The target is 8-oxo-dGTP diphosphatase from Bacillota.

Target sequence: MKSSNKIVVALKGVIVNEGRVLIVQRAKEDKIGGGTWECVGGKIEFGEELESALLREIKEEVGLSVTVEKLLYATTFKTDPTRQVVILTYLCSSDSSNAILSKEHSSFKWATKEQLRLLLSPEIITDFEKNNVFSIEVLN

Starting nanobody, numbered straight along the chain rather than by an antibody scheme: QLQLVESGGGLVQAGGSLRLSCTASGSVYMMGWFRQGPGKEREFVAYILVDTGSTYYADSVKGRFTISRDNAKNTLYLQMNSLKSEDTAVYYCAAAEGRLAPGWVWGKGTRVTVSS

Predicted complex (target, then binder):
């Protein structure tokens, strides 16, 4: 039975430490995007504030306490004919590089700008290029 | 099933020019060039968005390399001018099939050797 179309909101962090960005690899058994590299983040829960949701997801996923600096961009796309995702991507800073992965991810990397362009999925790279993410001063 | 067929590699003297081509067998969202030099990791060179024609370049090649695409032929080009010995590498065509592609589809590569 098909239910109504739905829109979900996800928060992502471009988490910077010493000029490198933390990226995580989705668990290979994940039916959606298993084995792909992405920024840390997750879906907002009903009633949460945006930055609080992002801080919660970062702590849960990689065990870091970060500062949320600013919104970099928003984008949207459908993951299937009835599901749309809105992604809000924030610049974050971390004083620590000691990530501790949750079981949802198989690997992490503190990636250079060039490694991001190699490892991130093409649509994330496209969004980063269109929104000048690679040009921010903390990465250069 | 997407196939990428590269051509145009070869031996060229420093200061010279070379043009690489890559033909895709099906629809692509994004295409680009990466390269891997001796003893180095594969690195980004340039890419182009098929729908807008927007182009992006690695700093090391800006002003010397031009990426372009012939949409009718589904063919990607890399014009390489003012070649340096540091440009010696295997050049790989890469493509993403759609907006939600999980990663790049890779060609087998074409070797470029820049002699001094």
């Amino acid at each position: 039975m098909k239910s109504s179309n739905k829109i979900v909101v996800a928060l992502k962090g471009v988490i910077v430490n010493e000029g490198r960005v933390l990226i995580v690899q989705r668990a290979k058994e994940d039916k959606i995007g298993g084995g792909t590299w992405e920024c840390v983040g997750g879906k907002i829960e009903f009633g949460e504030e945006l930055e609080s949701a992002l801080l919660r997801e970062i702590k849960e996923e990689v065990g870091l306490s970060v500062t949320v600096e600013k919104l970099l961009y928003a984008t949207t796309f459908k993951t299937d004919p009835t599901r749309q995702v809105v992604i809000l991507t924030y610049l974050c800073s971390s004083d620590s590089s000691n990530a501790i992965l949750s079981k949802e991810h198989s690997s992490f990397k503190w990636a250079t700008k060039e490694q991001l362009r190699l490892l991130l999925s093409p649509e994330i790279i496209t969004d980063f290029e269109k929104n000048n993410v690679f040009s921010i001063e903390v990465l250069n | 099933q997407l196939q990428l067929v590269e051509s145009g590699g070869g031996l060229v003297q420093a200061g010279g020019s070379l043009r690489l081509s890559c033909t895709a067998s099906g629809s692509v969202y994004m295409m680009g060039w990466f390269r891997q030099g001796p003893g180095k990791e594969r690195e980004f060179v340039a890419y182009i968005l098929v729908d807008t024609g927007s182009t992006y370049y690695a700093d090391s090649v800006k002003g010397r390399f031009t990426i372009s695409r012939d949409n009718a032929k589904n063919t990607l080009y890399l014009q390489m001018n003012s070649l340096k010995s540091e440009d010696t590498a295997v050049y790989y065509c890469a493509a993403a099939e759609g907006r939600l592609a999980p990663g790049w589809v890779w060609g087998k590569g074409t070797r470029v050797t820049v002699s001094s």

Nothing here was measured: every structure and every outcome is a computed prediction.

Round 1 tries Y47R+A96Q+P102I on the nanobody, and the result ranks far worse than the start. Y47, at the base of CDR2, normally lies against target I125 and hydrogen-bonds to target E129. In CDR3, A96 rests on target P122, while P102 only grazes the surface. The variant has no reliable placement, so lost aromatic packing and crowding at 96 are only candidate explanations.

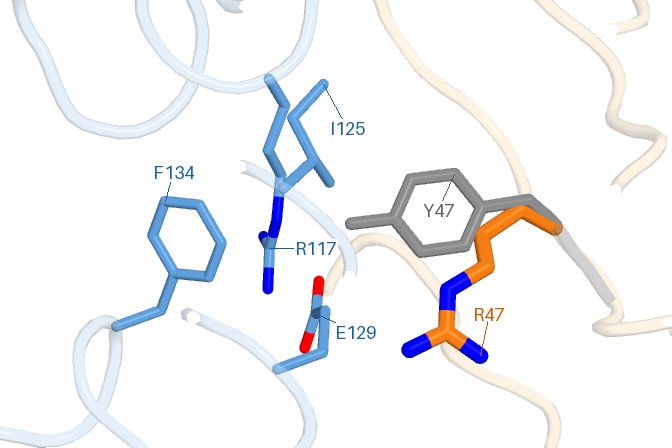
Y47R, with the variant laid onto the earlier pose, shows the old side chain in gray, the new one in orange and target R117, I125, E129 and F134 in blue. Throughout, dashed lines are the polar contacts of just the one model drawn; the text goes by what most predictions agree on, which may be fewer bonds.

Round 2, Y47A+L100M, is a large predicted loss. Alanine has neither the ring nor the hydroxyl that Y47 offers to target I125 and E129, and methionine replaces a CDR3 leucine that touches target F77. The model cannot dock this version with confidence. Y47A is the more drastic change chemically, but the two swaps are not separated.

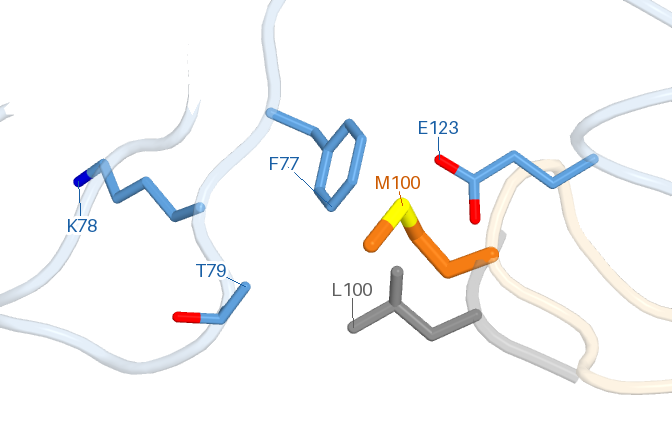
L100M is shown beside target F77, K78, T79 and E123.

Round 3 makes two CDR3 swaps, A101I+W104L, and scores far below the start. A101 only skims target S121, P122 and E123, whereas W104 sits against that proline. Aromatic rings make good partners for proline, and leucine may cover it less well, though there is no trustworthy pose to check.

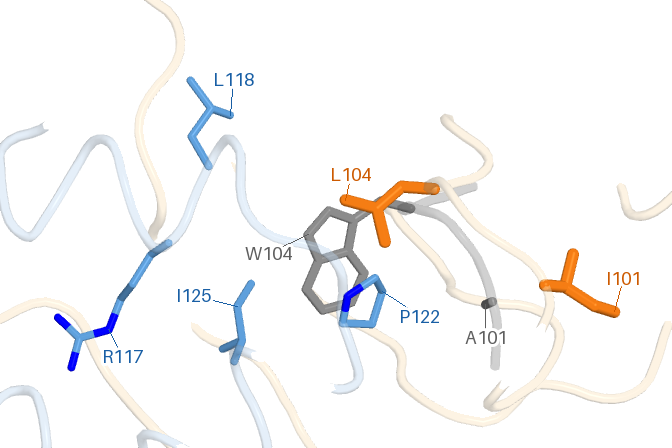
W104L and A101I appear with target R117, L118, P122 and I125.

With Y29Q+Y47K, round 4 ranks worse. The lysine forms a salt bridge to target E129 and a hydrogen bond to target T126, but gives up the tyrosine's packing. In CDR1, Q29 loses a faint contact with T126. The binder shifts: its R99 meets target E123, while its D59 and L100 part from target K113 and F77. A matching charge does not appear to repay these losses.

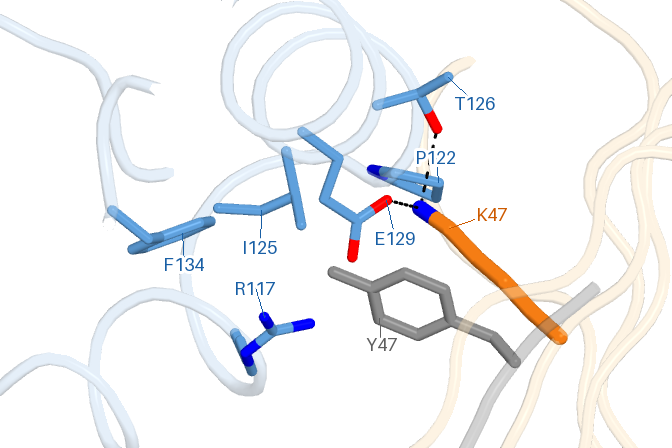
Y47K is drawn among target R117, I125, T126 and E129.

Round 5 brings Y56L+A96K, which is predicted to be very harmful. Y56, on the strand leaving CDR2, had leaned on target E129, and A96 on target P122. No dependable complex emerges. A long, charged lysine may fit poorly where a methyl group met a proline. The starting design remains the running best.

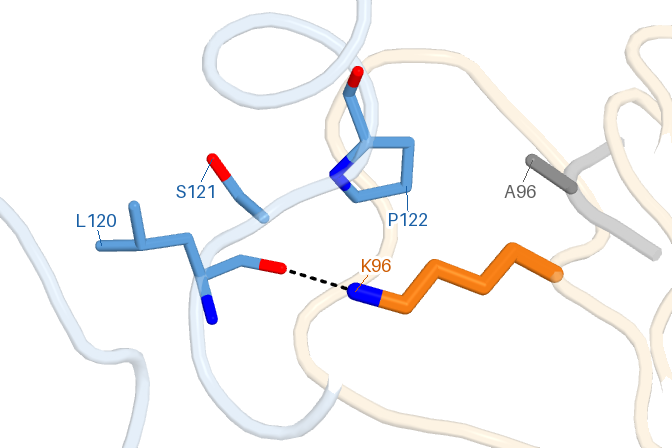
A96K is shown next to target L120, S121 and P122.

Round 6 tests L49Y+A101Y and delivers a predicted gain. In CDR2, Y49 keeps the leucine's packing against target T126 and adds a hydrogen bond, a good match for threonine, which has both a methyl and a hydroxyl. Y101 finds no lasting partner. Elsewhere, binder Y29 now hydrogen-bonds to target E123 and binder R99 packs against it, though the links from D59 to target K113 and from L100 to target F77 lapse. Y49 offers the more direct explanation, but neither swap is tested alone. Both enter the running best.

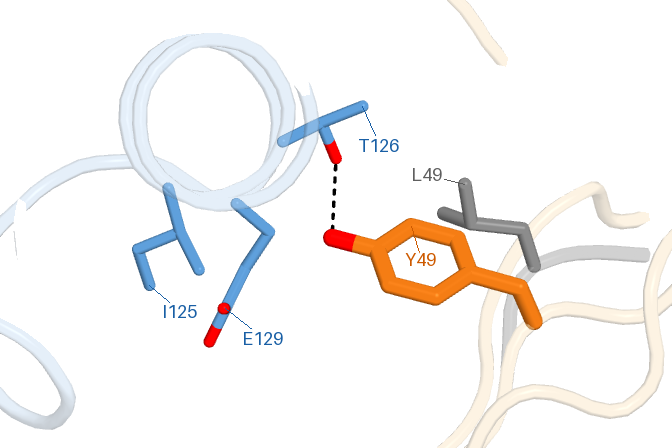
L49Y appears alongside target I125, T126 and E129.

In round 7, G98S+R99Y scores below this new running best. Position 98 of CDR3 stays at the fringe of target E123. Y99 preserves the arginine's packing on target F77 and E123 but cannot form its salt bridge to target D127, and binder Y29 loses its bond to the E123 backbone. Those missing polar contacts may account for the drop.

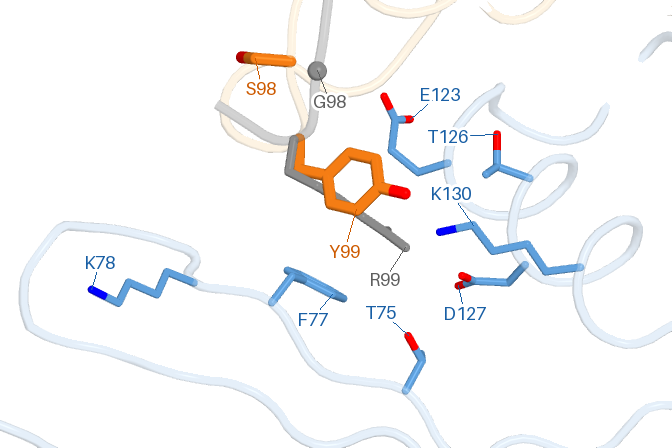
R99Y and G98S are drawn with target F77, E123, D127 and K130.

Round 8, G98S+R99Y+Y101A, is predicted to be harmless, ranking about level with the running best. This time Y99 hydrogen-bonds to target D127, and binder Y29 keeps its bonds. Only Y101A distinguishes this from round 7, so alanine seems preferable in this setting. Neither residue at 101 holds the target steadily, which suggests an indirect effect through loop shape. The swaps are not kept.

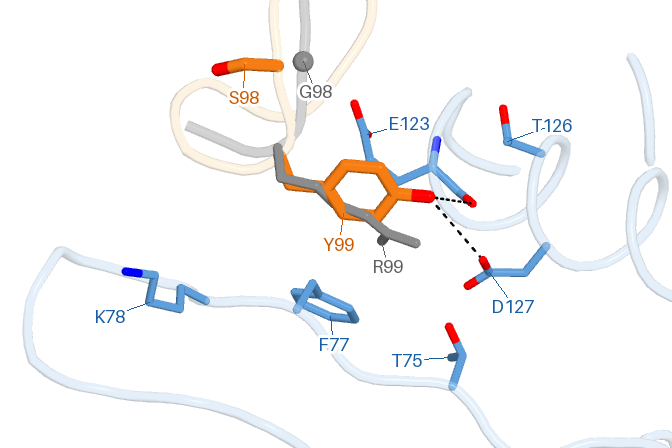
R99Y and G98S are shown near target F77, E123, T126 and D127.

Round 9 pairs M30Y+P102Y, and the design is expected to be a much weaker binder. M30 in CDR1 had pressed against target P122, while P102 just brushed target E123. The variant cannot be placed reliably. A rigid ring might not fit where flexible methionine did, or removing the proline might loosen CDR3.

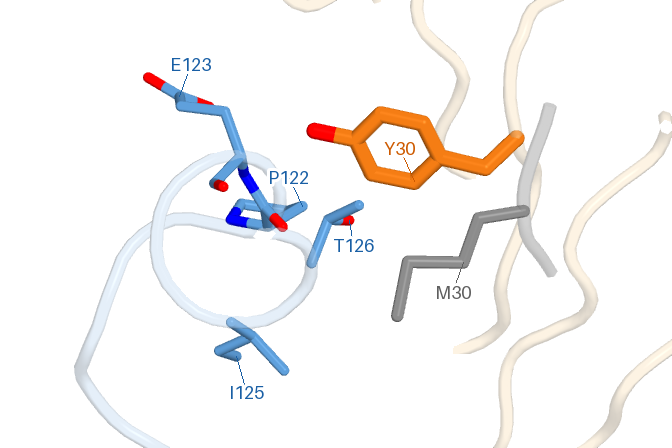
M30Y is pictured with target P122, E123, I125 and T126.

For round 10 the swaps are Y47K+A96L, a large predicted loss. In the running best, Y47 packs against target R117, I125 and E129 and hydrogen-bonds to both charged residues. Lysine at 47 still allowed a pose in round 4, but here none is convincing. That casts suspicion on the bulkier leucine facing target P122, although the backgrounds differ too.

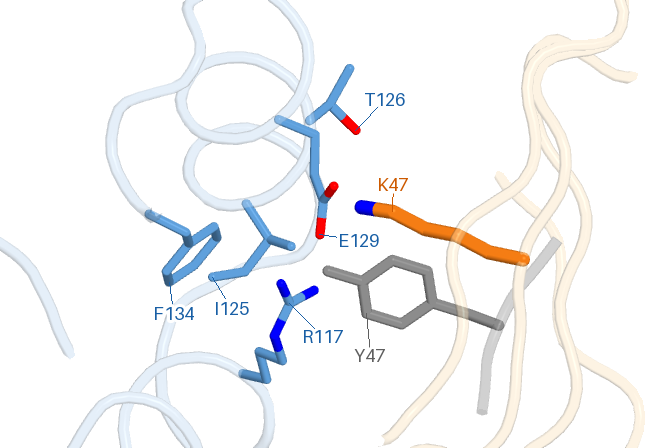
Y47K appears among target R117, I125, T126, E129 and F134.

Round 11, Y56D+R99F, ranks far worse. D56 gains a salt bridge to target R117, but it also puts a negative charge beside target E129, where tyrosine had packed. F99 holds nothing steadily, giving up the arginine's contacts with target F77, E123 and D127. Both charge repulsion and the lost CDR3 contacts plausibly contribute.

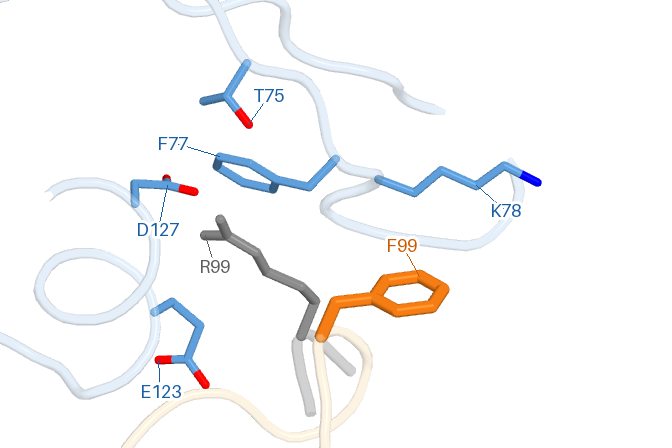
R99F is drawn beside target F77, E123 and D127.

Round 12 combines Y49I+A96V+R99Y and scores far below the running best. Isoleucine cannot make Y49's hydrogen bond to target T126, valine adds branching against target P122, and tyrosine removes the charge that paired with target D127. Without a credible pose, these possible costs cannot be told apart.

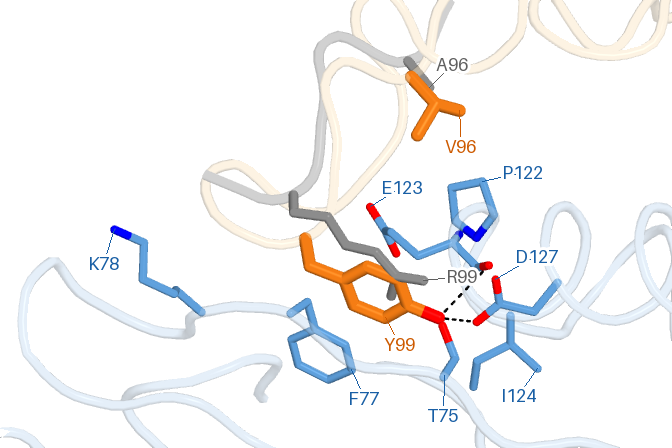
R99Y and A96V are shown with target F77, P122, E123 and D127.

In round 13, M30H+Y56K is predicted to be very harmful. Histidine is more polar than the methionine that touched target P122, and lysine replaces the ring lying on target E129. Lysine looks like a natural partner for glutamate, yet the model settles on no clear complex. The ring's packing may matter more than charge, or the trouble may lie at 30.

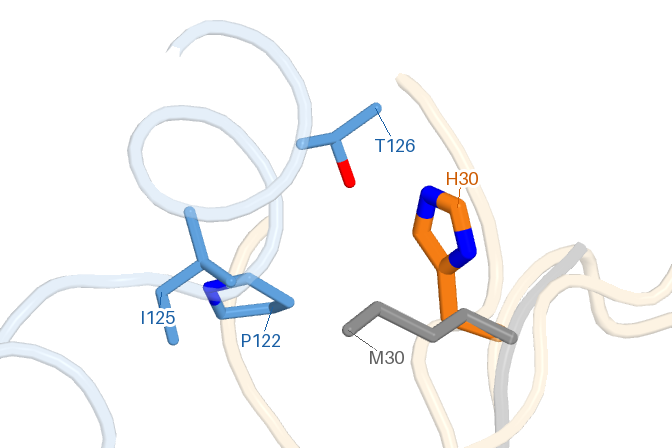
M30H, with the variant laid onto the earlier pose, is seen near target P122, I125 and T126.

Round 14 tries L100V+P102S, and the ranking is essentially unchanged. L100 had only grazed target T79, whereas V100 reaches target F77, and binder Y101 settles against target I32 and F77. In exchange, binder R99 loses its packing, Y29 drops a bond to target E123, and S102 lacks the proline's slight contact. The trade appears to even out, and the running best stands.

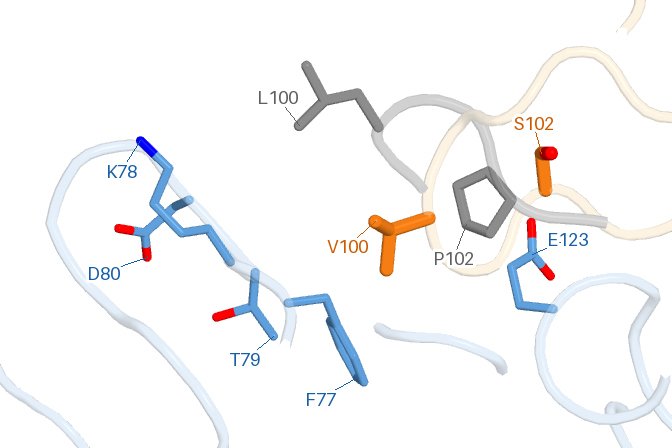
L100V and P102S appear with target F77, T79 and E123.

Round 15, Y29L+Y47I+L100K, comes out as a heavy predicted loss. Aliphatic side chains cannot supply the hydrogen bonds from Y29 to target E123 or from Y47 to target R117 and E129, and the lysine adds charge at a lightly engaged position. Losing both tyrosines is a reasonable explanation, but the placement is too uncertain to confirm it.

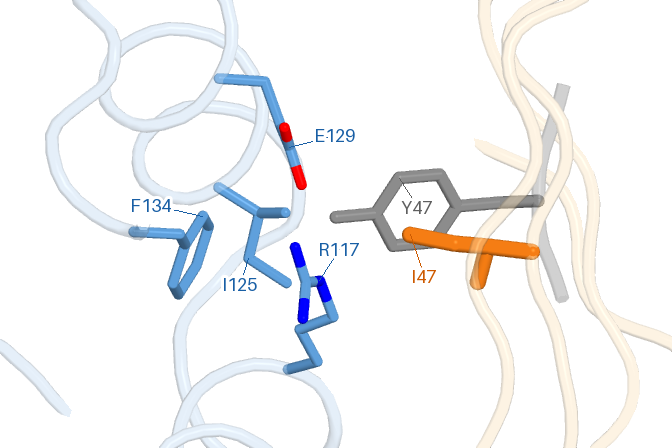
Y47I is pictured among target R117, I125, E129 and F134.

Round 16 introduces Y29N+P102L and ranks far worse. Asparagine can hydrogen-bond, but it is probably too short here: it keeps none of Y29's contacts with target E123 and T126. L102 finds no steady partner, and the backbone of neighbouring G103 loses a bond to target E123, perhaps because the proline had been shaping the loop.

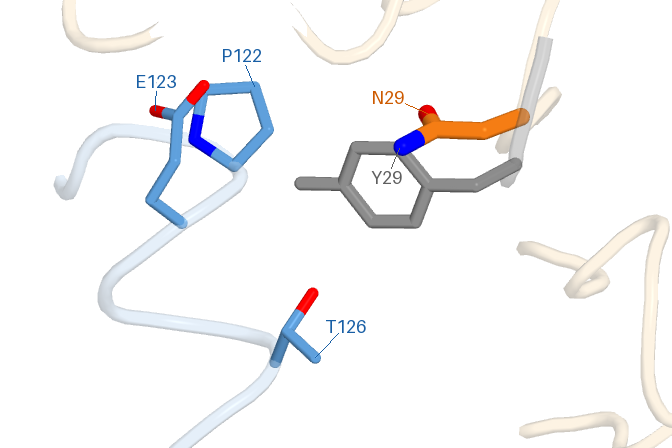
Y29N is shown beside target P122, E123 and T126.

With R99Y+L100Y+W104R, round 17 is expected to bind far more weakly. The new residues look well engaged: Y99 hydrogen-bonds to target D127, Y100 meets target F77, and R104 bonds to the backbone of target R117, L118 and L120 while still touching P122. Binder D59 even regains its salt bridge. However, binder Y29 and G103 lose their hydrogen bonds to target E123. That loss, or the cost of burying an arginine, may outweigh the additions, but the contacts do not clearly explain so large a fall.

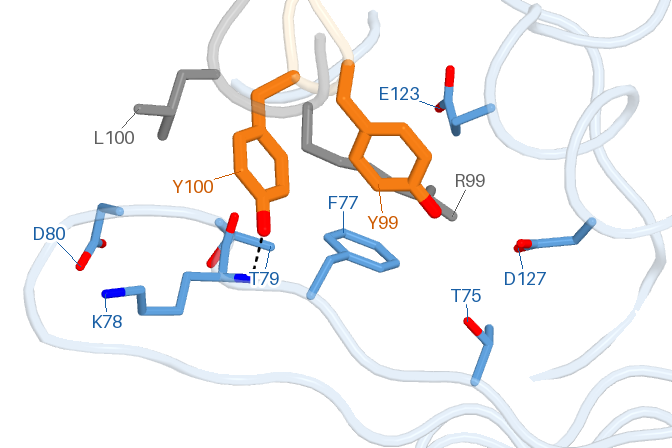
R99Y and L100Y are drawn with target F77, T79, E123 and D127.

Round 18 tests V28T+L100F+Y101A, which scores above the running best and replaces it. F100 lies against target F77 and E123, plausibly because its broad ring spans a gap that leucine did not. T28 in CDR1 makes no steady contact, like the valine before it, and A101 skims target S121 and P122. As the pose shifts, binder Y29 moves its hydrogen bonding from target E123 to T126, binder D59 recovers target K113, and binder R99 leaves target F77 but gains a backbone bond to E123. The credit belongs to the swaps as a group.

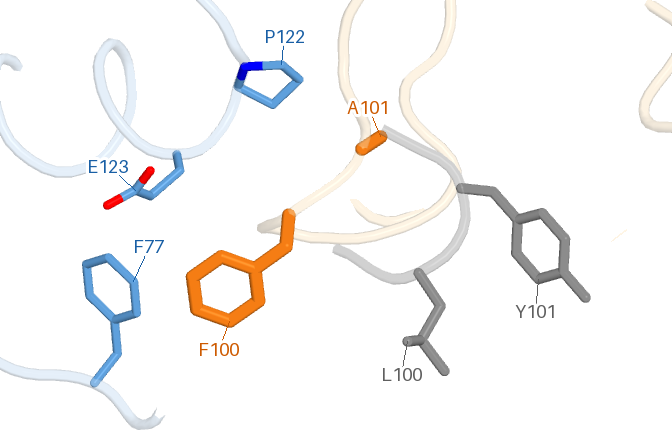
L100F and Y101A, with the old binder laid onto the new pose, are shown near target F77, P122 and E123.

This is the best design overall, and it ranks far above the start with a confidently predicted interface. Since position 101 is back to alanine, the net change is V28T+L49Y+L100F.

Final sequence: QLQLVESGGGLVQAGGSLRLSCTASGSTYMMGWFRQGPGKEREFVAYIYVDTGSTYYADSVKGRFTISRDNAKNTLYLQMNSLKSEDTAVYYCAAAEGRFAPGWVWGKGTRVTVSS

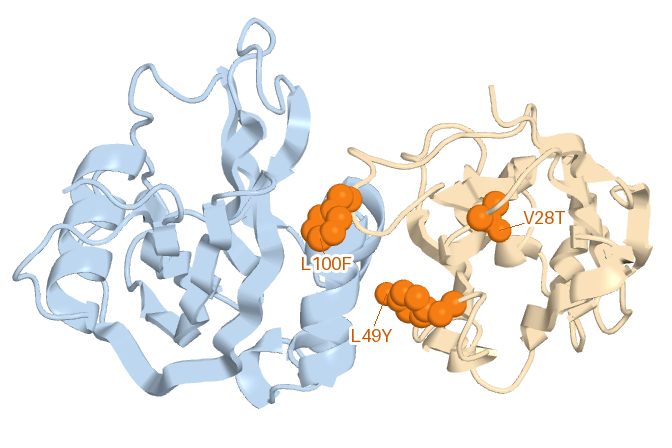
The whole final complex shows the target in pale blue, the binder in pale orange and the side chains that differ from the start as orange spheres.

The predictions favor a binder that covers the target helix from P122 to E129 with nonpolar surface and tyrosines. Around target P122, that means methionine at binder position 30, a small alanine at 96 and tryptophan at 104. Along target T126 and E129, it means tyrosines at 29, 47, 49 and 56, offering rings for packing and hydroxyls for hydrogen bonds. Every variant that replaces one of these residues ranks worse, though always alongside other swaps.

Around that core, the favored design sets F100 against target F77 and E123, and pairs R99 and D59 with target D127 and K113. Its framework residues F34, R42, F44 and W106, none of them varied, cover target R117 and L118. The tip of CDR3 is more forgiving, accepting tyrosine at 99 or valine at 100 in some combinations. The predictions argue against enlarging position 96, trading interface aromatics for charged or shorter side chains, and placing an acid beside target E129, even when a new salt bridge comes with the change.